The target is large ribosomal subunit protein uL22 from Gammaproteobacteria.

Target sequence: MTQTVTAKLRNYRSSAQKIRELVCLLKGRSVEKALDNLVYCQRKGAIMLKKLLESSIANAENNLGLDIDELIVSKVVVDEGATLKRFRARAKGRGTRILKRTCHVMVELKNMEEE

Starting antibody Fv, numbered sequentially along each chain: VH: QVQLVQSGAEVKKPGSSVKVSCKASGGLSKDYEIGWVRQAPGQGLEWVGSVDPLFDTANYARKFQGRVTITADKSSNIAYMELTSLRFEDTAVYYCARIKITPDERDPGYQSYFMDVWGQGTTVTVSS VL: QSALTQPPSASGSPGQSVTISCTGTYNDERFYKFVSWYQQHAGKVPKLMIFEASKRPSGVPDRFSGSKSGNTASLTVSGLQAEDEADYYCSSKINFGDVIVFGGGTKLTVL

Predicted complex (target, then binder):
């Protein structure tokens, strides 16, 4: 029987493109391998993904009783969120509008089973 | 301003099903989820589950797992909660609510949530 | 399992302050990091009073305040008024399971 568990993070302050560049470190890999890949990645998004993955592992163990040695990252979904507009002080002329991108991230784990 | 308008009261027999609707007047958005909370007569608020239109995922309280299905139709801007195999103890007022979620910037594995807009409630009575 | 515990009742006289507690059963506060509070008058729909443990939405009087220390969140109603008589519920999303829970509710009586 295949069971799945997810963890989601909404409105993370990063562009979706930056996070999508990290998906290959997780998708299709065992949880152990994905964690190893994220630990050695120096990008800020890897820290977030590691914490998100740890949250999903805790859910799988604590709420569903799944064995972490049998978990695989089955999905990583990244979608664009709202773009926040920030304003710099007038000391820089007319003021400068800065765009702060956000994204939404979902990680799905499944247990390895025959089939 | 977002308003949530729910379908009308229902009287059902044990073993049947009920499907409650919740229409978002400002439209469904990927910026929030729709949750369902029920309240039996004289009792407190009880979480039923939610749907996330962005990821097309639903989350259900363990007590209801297997009996509840929560969906959202973005084309009509209506969320639905269907509860099957009704029992007498399912008699309650069922609320939908808009769930706003923001991450903790200091620790992004944690997220705040709150239900800022509530529907008027739908009374479901299960009797023979 | 993880649940939020509230006292079943609380009371105070007009003008006094009352504090309602909400305590998580897990001893790791990370499971209950953000708490929201809801007010429900008899026969009415719930209304959000506090979010993110201590923030008030627009339109909620500043005599309602919230705080959190460790596993315990508190809602304080100062300058108690007759219209504050209602049921109050805390709620939290359990961050490691995407699980939302409500406390059992506290009936606040204004004497």
């Amino acid at each position: 029987m295949t069971q799945t568990v997810t963890a989601k993070l909404r409105n993370y302050r990063s562009s979706a493109q930056k996070i999508r560049e990290l998906v290959c470190l997780l998708k299709g890999r065992s949880v152990e391998k994905a964690l190893d890949n994220l630990v050695y990645c120096q990008r800020k998004g890897a820290i977030m993904l590691k914490k998100l993955l740890e949250s999903s592992i805790a859910n799988a163990e604590n709420n569903l009783g799944l064995d972490i040695d049998e978990l695989i990252v089955s999905k990583v979904v990244v979608d664009e969120g709202a773009t926040l507009k920030r304003f710099r002080a007038r000391a820089k002329g007319r003021g400068t509008r800065i765009l702060k991108r956000t994204c939404h991230v979902m990680v799905e784990l499944k247990n390895m089973e025959e089939e | 301003q977002v308003q949530l308008v729910q379908s009308g009261a229902e009287v059902k027999k044990p073993g049947s099903s009920v499907k409650v609707s919740c229409k978002a007047s400002g439209g469904l958005s990927k910026d929030y989820e729709i949750g369902w909370v029920r309240q039996a007569p004289g009792q407190g608020l009880e979480w039923v589950g939610s749907v996330d239109p962005l990821f097309d995922t639903a989350n259900y309280a363990r007590k209801f797992q297997g009996r509840v299905t929560i969906t959202a139709d973005k084309s009509s801007n209506i969320a639905y909660m269907e509860l099957t195999s009704l029992r007498f103890e399912d008699t309650a007022v069922y609320y939908c609510a808009r769930i706003k979620i923001t991450p903790d910037e200091r620790d992004p594995g944690y997220q705040s949530y709150f239900m800022d807009v509530w529907g008027q409630g739908t009374t479901v009575t299960v009797s023979s | 399992q993880s649940a939020l515990t509230q006292p079943p009742s609380a009371s105070g006289s007009p003008g006094q302050s009352v504090t309602i507690s909400c305590t998580g059963t897990y001893n790791d506060e990370r499971f209950y990091k953000f708490v929201s509070w809801y007010q429900q008058h008899a026969g009415k729909v719930p209304k959000l009073m506090i979010f993110e443990a201590s923030k008030r939405p627009s339109g909620v009087p500043d005599r309602f305040s919230g705080s959190k220390s460790g596993n315990t969140a508190s809602l304080t109603v100062s300058g108690l008024q007759a219209e504050d008589e209602a049921d109050y519920y805390c709620s939290s999303k359990i961050n490691f399971g995407d699980v939302i829970v409500f406390g059992g509710g506290t009936k606040l009586t204004v004497l």

All structures and effects on binding here are computed, not measured.

The first trial combines heavy Asp52Asn in CDR-H2 with heavy Glu105Asp in CDR-H3. Heavy Asp52 forms salt bridges with target Lys8 and Arg10, and heavy Glu105 with target Arg13. The variant is predicted to bind far less strongly than the starting design, which remains the current lead. No reliable pose emerges, so its contacts are unknown. Removing the charge beside a basic strand is a plausible cause, but the shorter acid at heavy 105 may contribute.

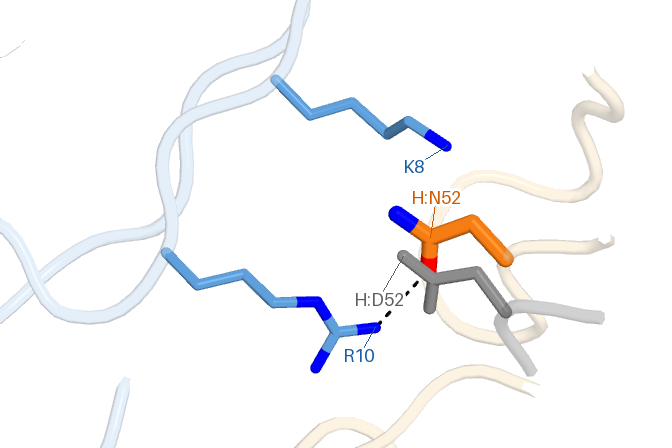
Heavy Asp52Asn beside target Lys8 and Arg10, with the old side chain gray, the new one orange and target residues blue. These views use one predicted model apiece and draw its polar contacts as dashes; the text goes by what most predictions agree on, which may be fewer bonds.

The second trial, heavy Pro108Tyr, replaces a CDR-H3 proline resting against target Met48. Following this mutation, the target is predicted to be bound about as well as by the current lead, which stays. The tyrosine keeps that contact and reaches target Tyr12, but the extra packing seems to add little.

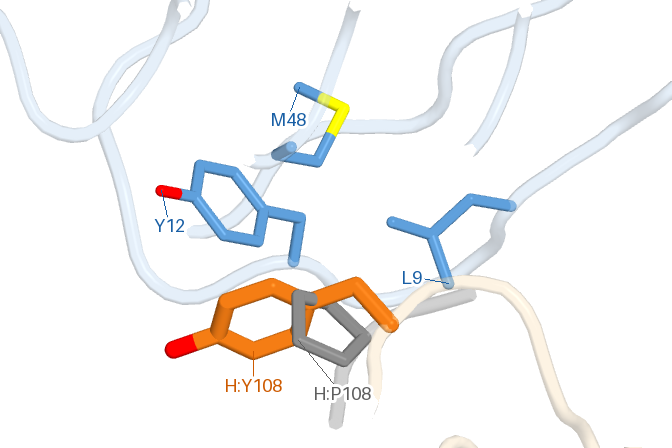
Heavy Pro108Tyr with target Leu9, Tyr12 and Met48.

The third trial pairs heavy Asp107Glu with light Val99Tyr. Heavy Asp107 forms a salt bridge with target Lys51, while light Val99, in CDR-L3, has no stable contact. Predicted binding comes out about equal to the current lead's, and neither mutation is kept. Neither new side chain settles on the target, suggesting that the lost salt bridge is dispensable.

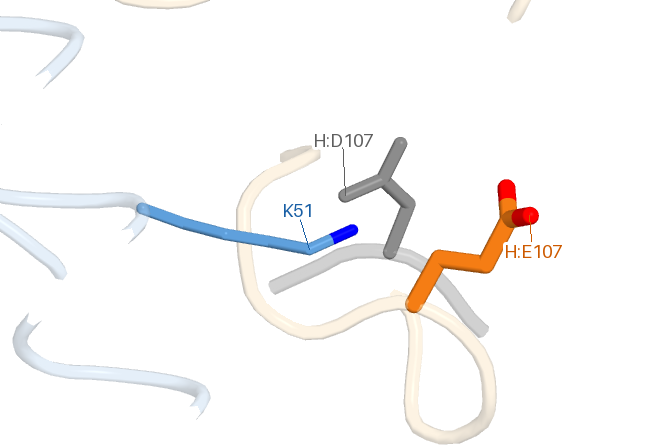
Heavy Asp107Glu with target Lys51.

The fourth trial, heavy Phe114Arg, changes a CDR-H3 residue with no lasting target contact. Predicted binding holds steady, and the current lead stands. The arginine also stays clear of the target, which may explain the tolerance. Hydrogen bonds appear elsewhere, to target Ser55 and Asn63, without evident benefit.

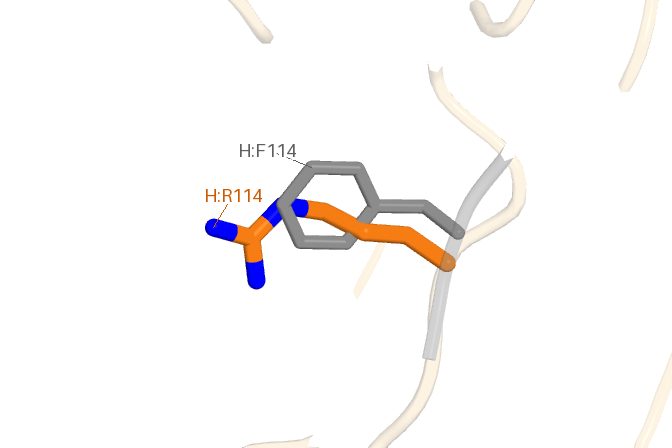
Heavy Phe114Arg, with no target residue near enough to draw.

The fifth trial is light Asp98His, at a CDR-L3 position that does not consistently touch the target. The prediction is no gain and no loss, so the aspartate stays. The histidine hydrogen-bonds to the backbone of target Thr6 and lies against Ala7, while heavy Lys30 loses its bond to the backbone of target Glu80. The changes may offset each other.

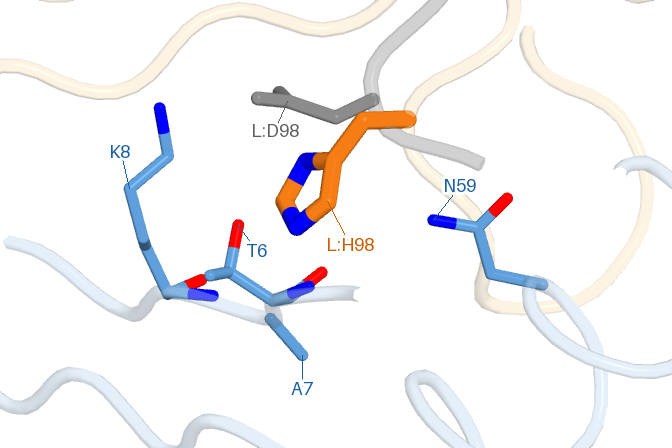
Light Asp98His with target Thr6, Ala7, Lys8 and Asn59.

The sixth trial combines heavy Glu105Lys and Pro108Asp, replacing the partners of target Arg13 and Met48. The variant is expected to bind about as strongly as the current lead and is not adopted. The pose shifts, with heavy Asp108 meeting target Tyr12 and forming a salt bridge with Lys44. That gain may be cancelled by lost contacts and by heavy Lys105 sitting near the like charge of target Arg86.

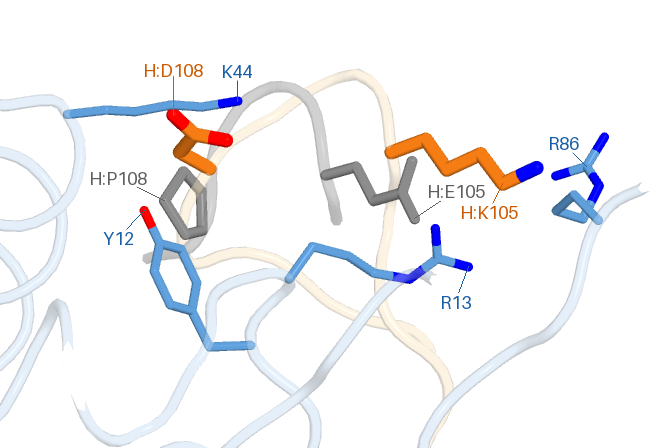
Heavy Pro108Asp and Glu105Lys with target Tyr12, Arg13, Lys44 and Arg86, the old binder overlaid on the new pose.

The seventh trial joins heavy Arg106Glu and light Val99Ile, at positions without persistent contacts. Following these mutations, the target is expected to be bound about as well as by the current lead, which is retained. Heavy Glu106 only grazes target Lys51 and light Ile99 only brushes target Asn63, probably too lightly to matter.

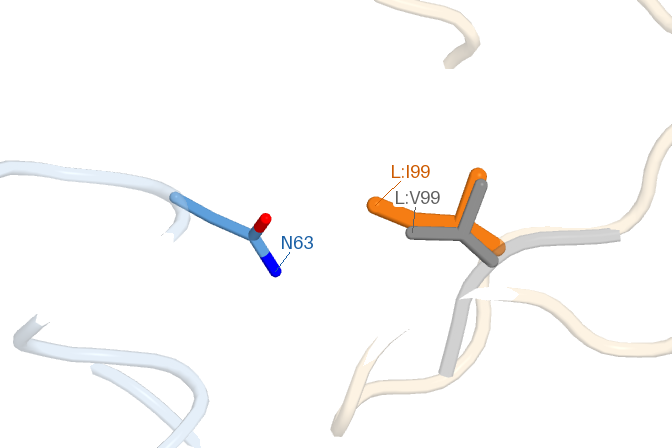
Light Val99Ile with target Asn63.

The eighth trial tests heavy Lys30Ser with heavy Pro108Gly. The lysine, in CDR-H1, forms a salt bridge with target Asp79 and hydrogen bonds with Arg10 and Glu80, and the proline touches target Met48. Computed binding comes out level with the current lead's, and neither is carried forward. The serine keeps only the backbone bond to target Arg10, and the glycine makes no stable contact. Both original side chains look dispensable, although a new salt bridge from light Asp98 to target Lys8 may compensate.

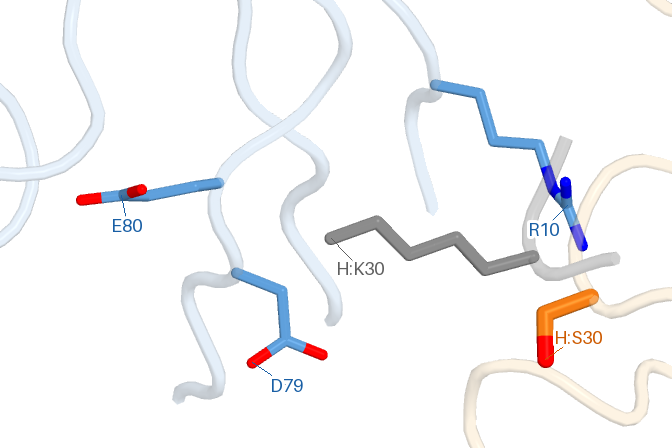
Heavy Lys30Ser with target Arg10, Asp79 and Glu80.

The ninth trial combines heavy Tyr32Phe and Ile101Gln. The tyrosine, in CDR-H1, skims target Arg10. The isoleucine, in CDR-H3, lies against that arginine and bonds through its backbone to target Asn11. With these mutations, predicted binding improves, and the variant becomes the current lead. Both positions keep their contacts, heavy Asp52 now also packs against target Lys8, and light Phe96 leaves target Ala58. These small changes do not explain the gain, though a polar glutamine may suit the charged surroundings.

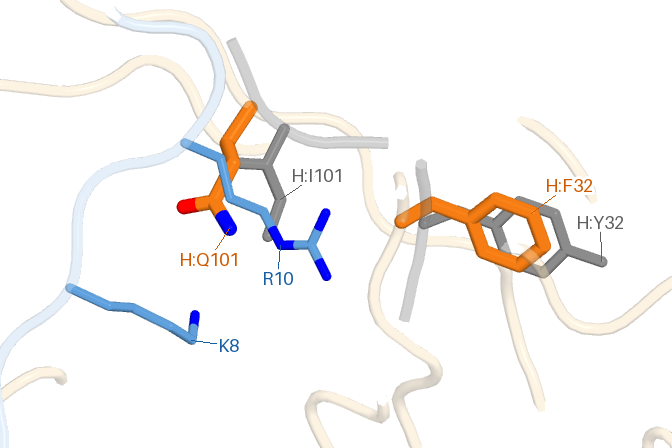
Heavy Ile101Gln and Tyr32Phe with target Lys8 and Arg10.

The tenth trial, heavy Gln101Ile, reverts the residue touching target Arg10 and Asn11 while leaving heavy Phe32 in place. This variant is dropped, as it is predicted to bind worse. The isoleucine makes the same contacts, and light Phe96 returns to target Ala58. The comparison isolates a benefit from glutamine, perhaps because its amide is better suited than a hydrocarbon to lying near target Lys8 and Arg10.

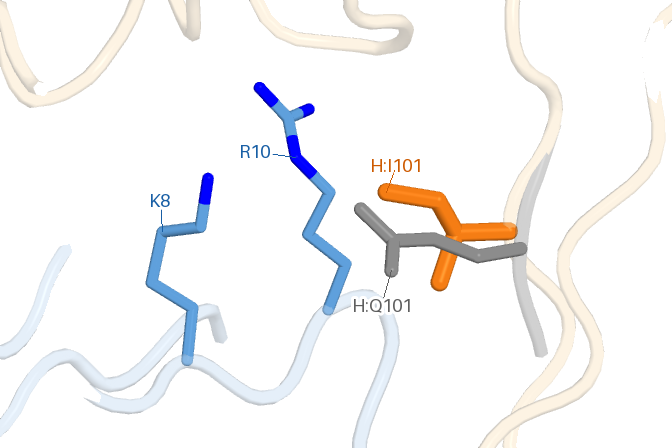
Heavy Gln101Ile with target Lys8 and Arg10.

The eleventh trial again replaces the glutamine beside target Arg10 and Asn11 through heavy Gln101Ile, adding light Glu29Asp at a CDR-L1 position with no regular contact. The variant is predicted to bind less strongly than the current lead and is discarded. Heavy Ile101 still touches target Arg10 but lacks the bond to Asn11, and light Asp29 remains unengaged. Losing the glutamine is again the likely cause.

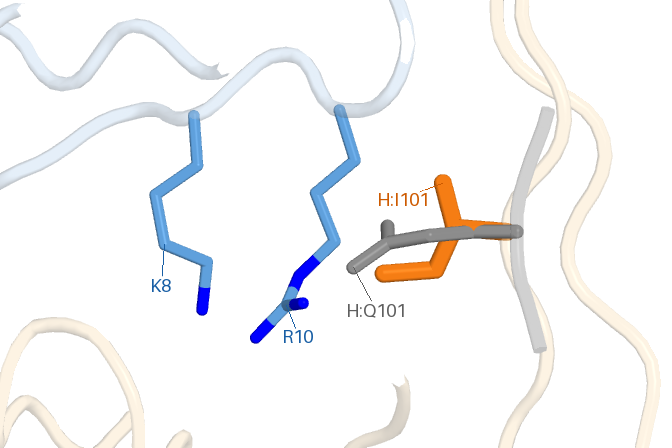
Heavy Gln101Ile, from the variant with light Glu29Asp, beside target Lys8 and Arg10.

The twelfth trial pairs heavy Asp31Lys with heavy Glu105Gln. The aspartate, in CDR-H1, hydrogen-bonds to target His104 and, through its backbone, to Arg10. The glutamate has no stable contact in the current lead. Following these mutations, the target is predicted to be bound better, and both are carried forward. Heavy Lys31 retains only the backbone bond. Heavy Gln105 bonds to the backbone of target Asn11 and Arg13 and packs against Tyr12 and Arg13, while heavy Gln101 gains a bond to target Lys8. An amide can donate hydrogen bonds as well as accept them, which may suit this exposed backbone, but neither mutation is tested alone.

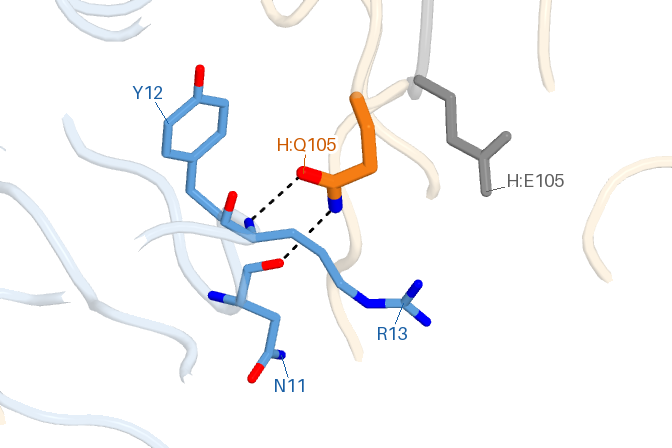
Heavy Glu105Gln with target Asn11, Tyr12 and Arg13.

The thirteenth trial, light Gly97Pro, changes a CDR-L3 glycine in faint contact with target Asn59. Modelled binding comes out stronger, making this the current lead. The proline sits against Ala58 and Asn62 on the target helix. Its neighbours engage too, light Phe96 with target Glu54 and light Asp98 with target Asn59. The ring probably both supplies packing surface and stiffens the loop in a useful shape.

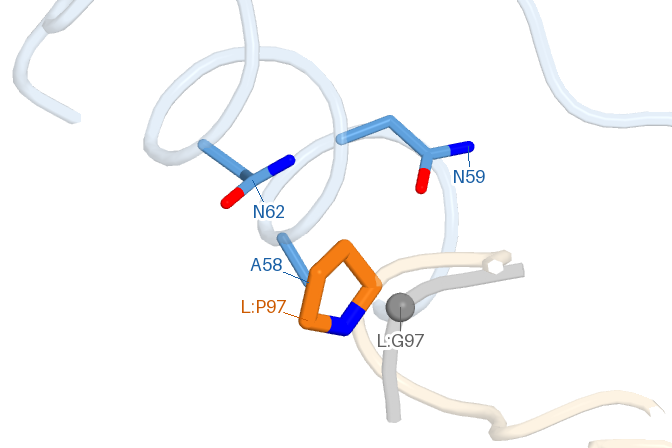
Light Gly97Pro with target Ala58, Asn59 and Asn62.

The fourteenth trial combines heavy Leu54Lys and light Phe96Leu. Heavy Leu54, in CDR-H2, lies against target Arg10, Asp79 and His104, and light Phe96 against target Glu54, Ser55 and Ala58. Predicted binding weakens, so the current lead stays. Light Leu96 keeps the same partners, while heavy Lys54 still touches target Arg10 and His104 and forms a salt bridge with Asp79. A positive charge next to target Arg10 may cost more than that bridge returns, though the mutations are not separated.

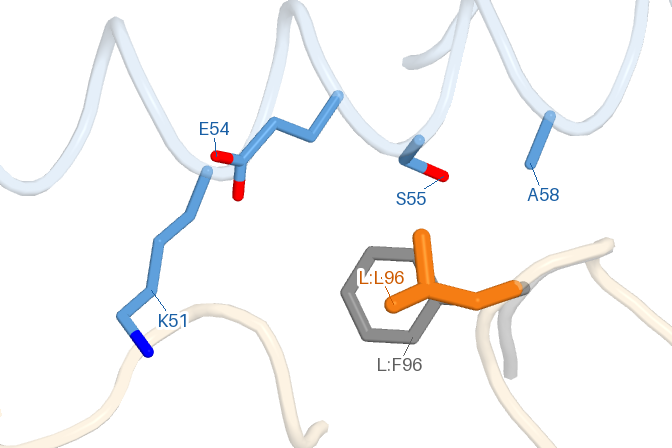
Light Phe96Leu with target Lys51, Glu54, Ser55 and Ala58.

The fifteenth trial pairs light Phe96Leu with heavy Thr102Tyr. The phenylalanine rests on target Glu54, Ser55 and Ala58, and the threonine, in CDR-H3, lightly touches target Arg10 and Asn11. This variant is a keeper, predicted to bind better than the current lead. Heavy Tyr102 packs against target Asn11, and heavy Gln101 reaches target Leu9. Light Leu96 keeps only target Glu54, but light Asn95 bonds to target Ser55 and light Pro97 meets target Asn59. The larger ring at heavy 102 and a resettled CDR-L3 may both help. Since light Leu96 appears in both a loss and a gain, its own effect is unresolved.

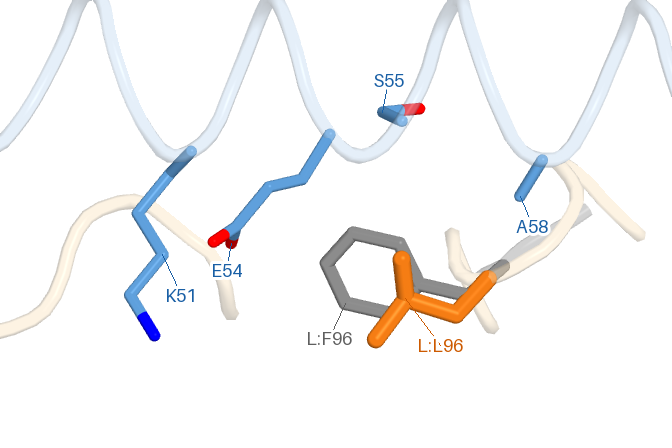
Light Phe96Leu, from the variant with heavy Thr102Tyr, beside target Lys51, Glu54, Ser55 and Ala58.

This last variant is the best overall, with a confidently modelled interface and far better predicted binding than the start. It carries heavy Asp31Lys, Tyr32Phe, Ile101Gln, Thr102Tyr and Glu105Gln, plus light Phe96Leu and Gly97Pro.

Final sequence: VH: QVQLVQSGAEVKKPGSSVKVSCKASGGLSKKFEIGWVRQAPGQGLEWVGSVDPLFDTANYARKFQGRVTITADKSSNIAYMELTSLRFEDTAVYYCARIKQYPDQRDPGYQSYFMDVWGQGTTVTVSS VL: QSALTQPPSASGSPGQSVTISCTGTYNDERFYKFVSWYQQHAGKVPKLMIFEASKRPSGVPDRFSGSKSGNTASLTVSGLQAEDEADYYCSSKINLPDVIVFGGGTKLTVL

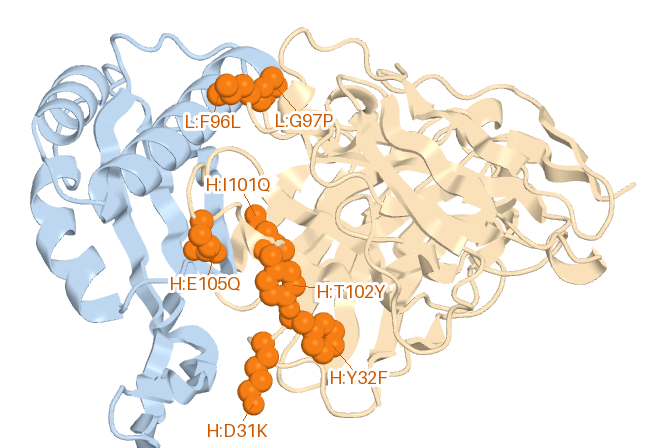
The final complex, with the target pale blue, the binder pale orange and side chains that differ from the start as orange spheres.

The predictions favor a binder centred on the target stretch from Lys8 to Arg13. Acids at heavy 33 and 52 meet target Lys8, with heavy Asp52 also holding Arg10. Hydrophobic heavy Leu54 covers target Arg10, Asp79 and His104, and heavy Phe55, never varied, covers target Lys8, Val77 and His104 to Met106. In CDR-H3, glutamine is preferred to isoleucine at heavy 101, while an aromatic ring at heavy 102 and an amide at heavy 105 are supported only as parts of pairs. On the target helix, the predictions favor proline at light 97, against Ala58, Asn59 and Asn62.

They argue against isoleucine at heavy 101 and, less conclusively, against neutralizing heavy Asp52 or putting lysine at heavy 54. The mutations tried at heavy 30, 106 to 108 and 114 and at light 98 and 99 bring no predicted gain, even where they add contacts.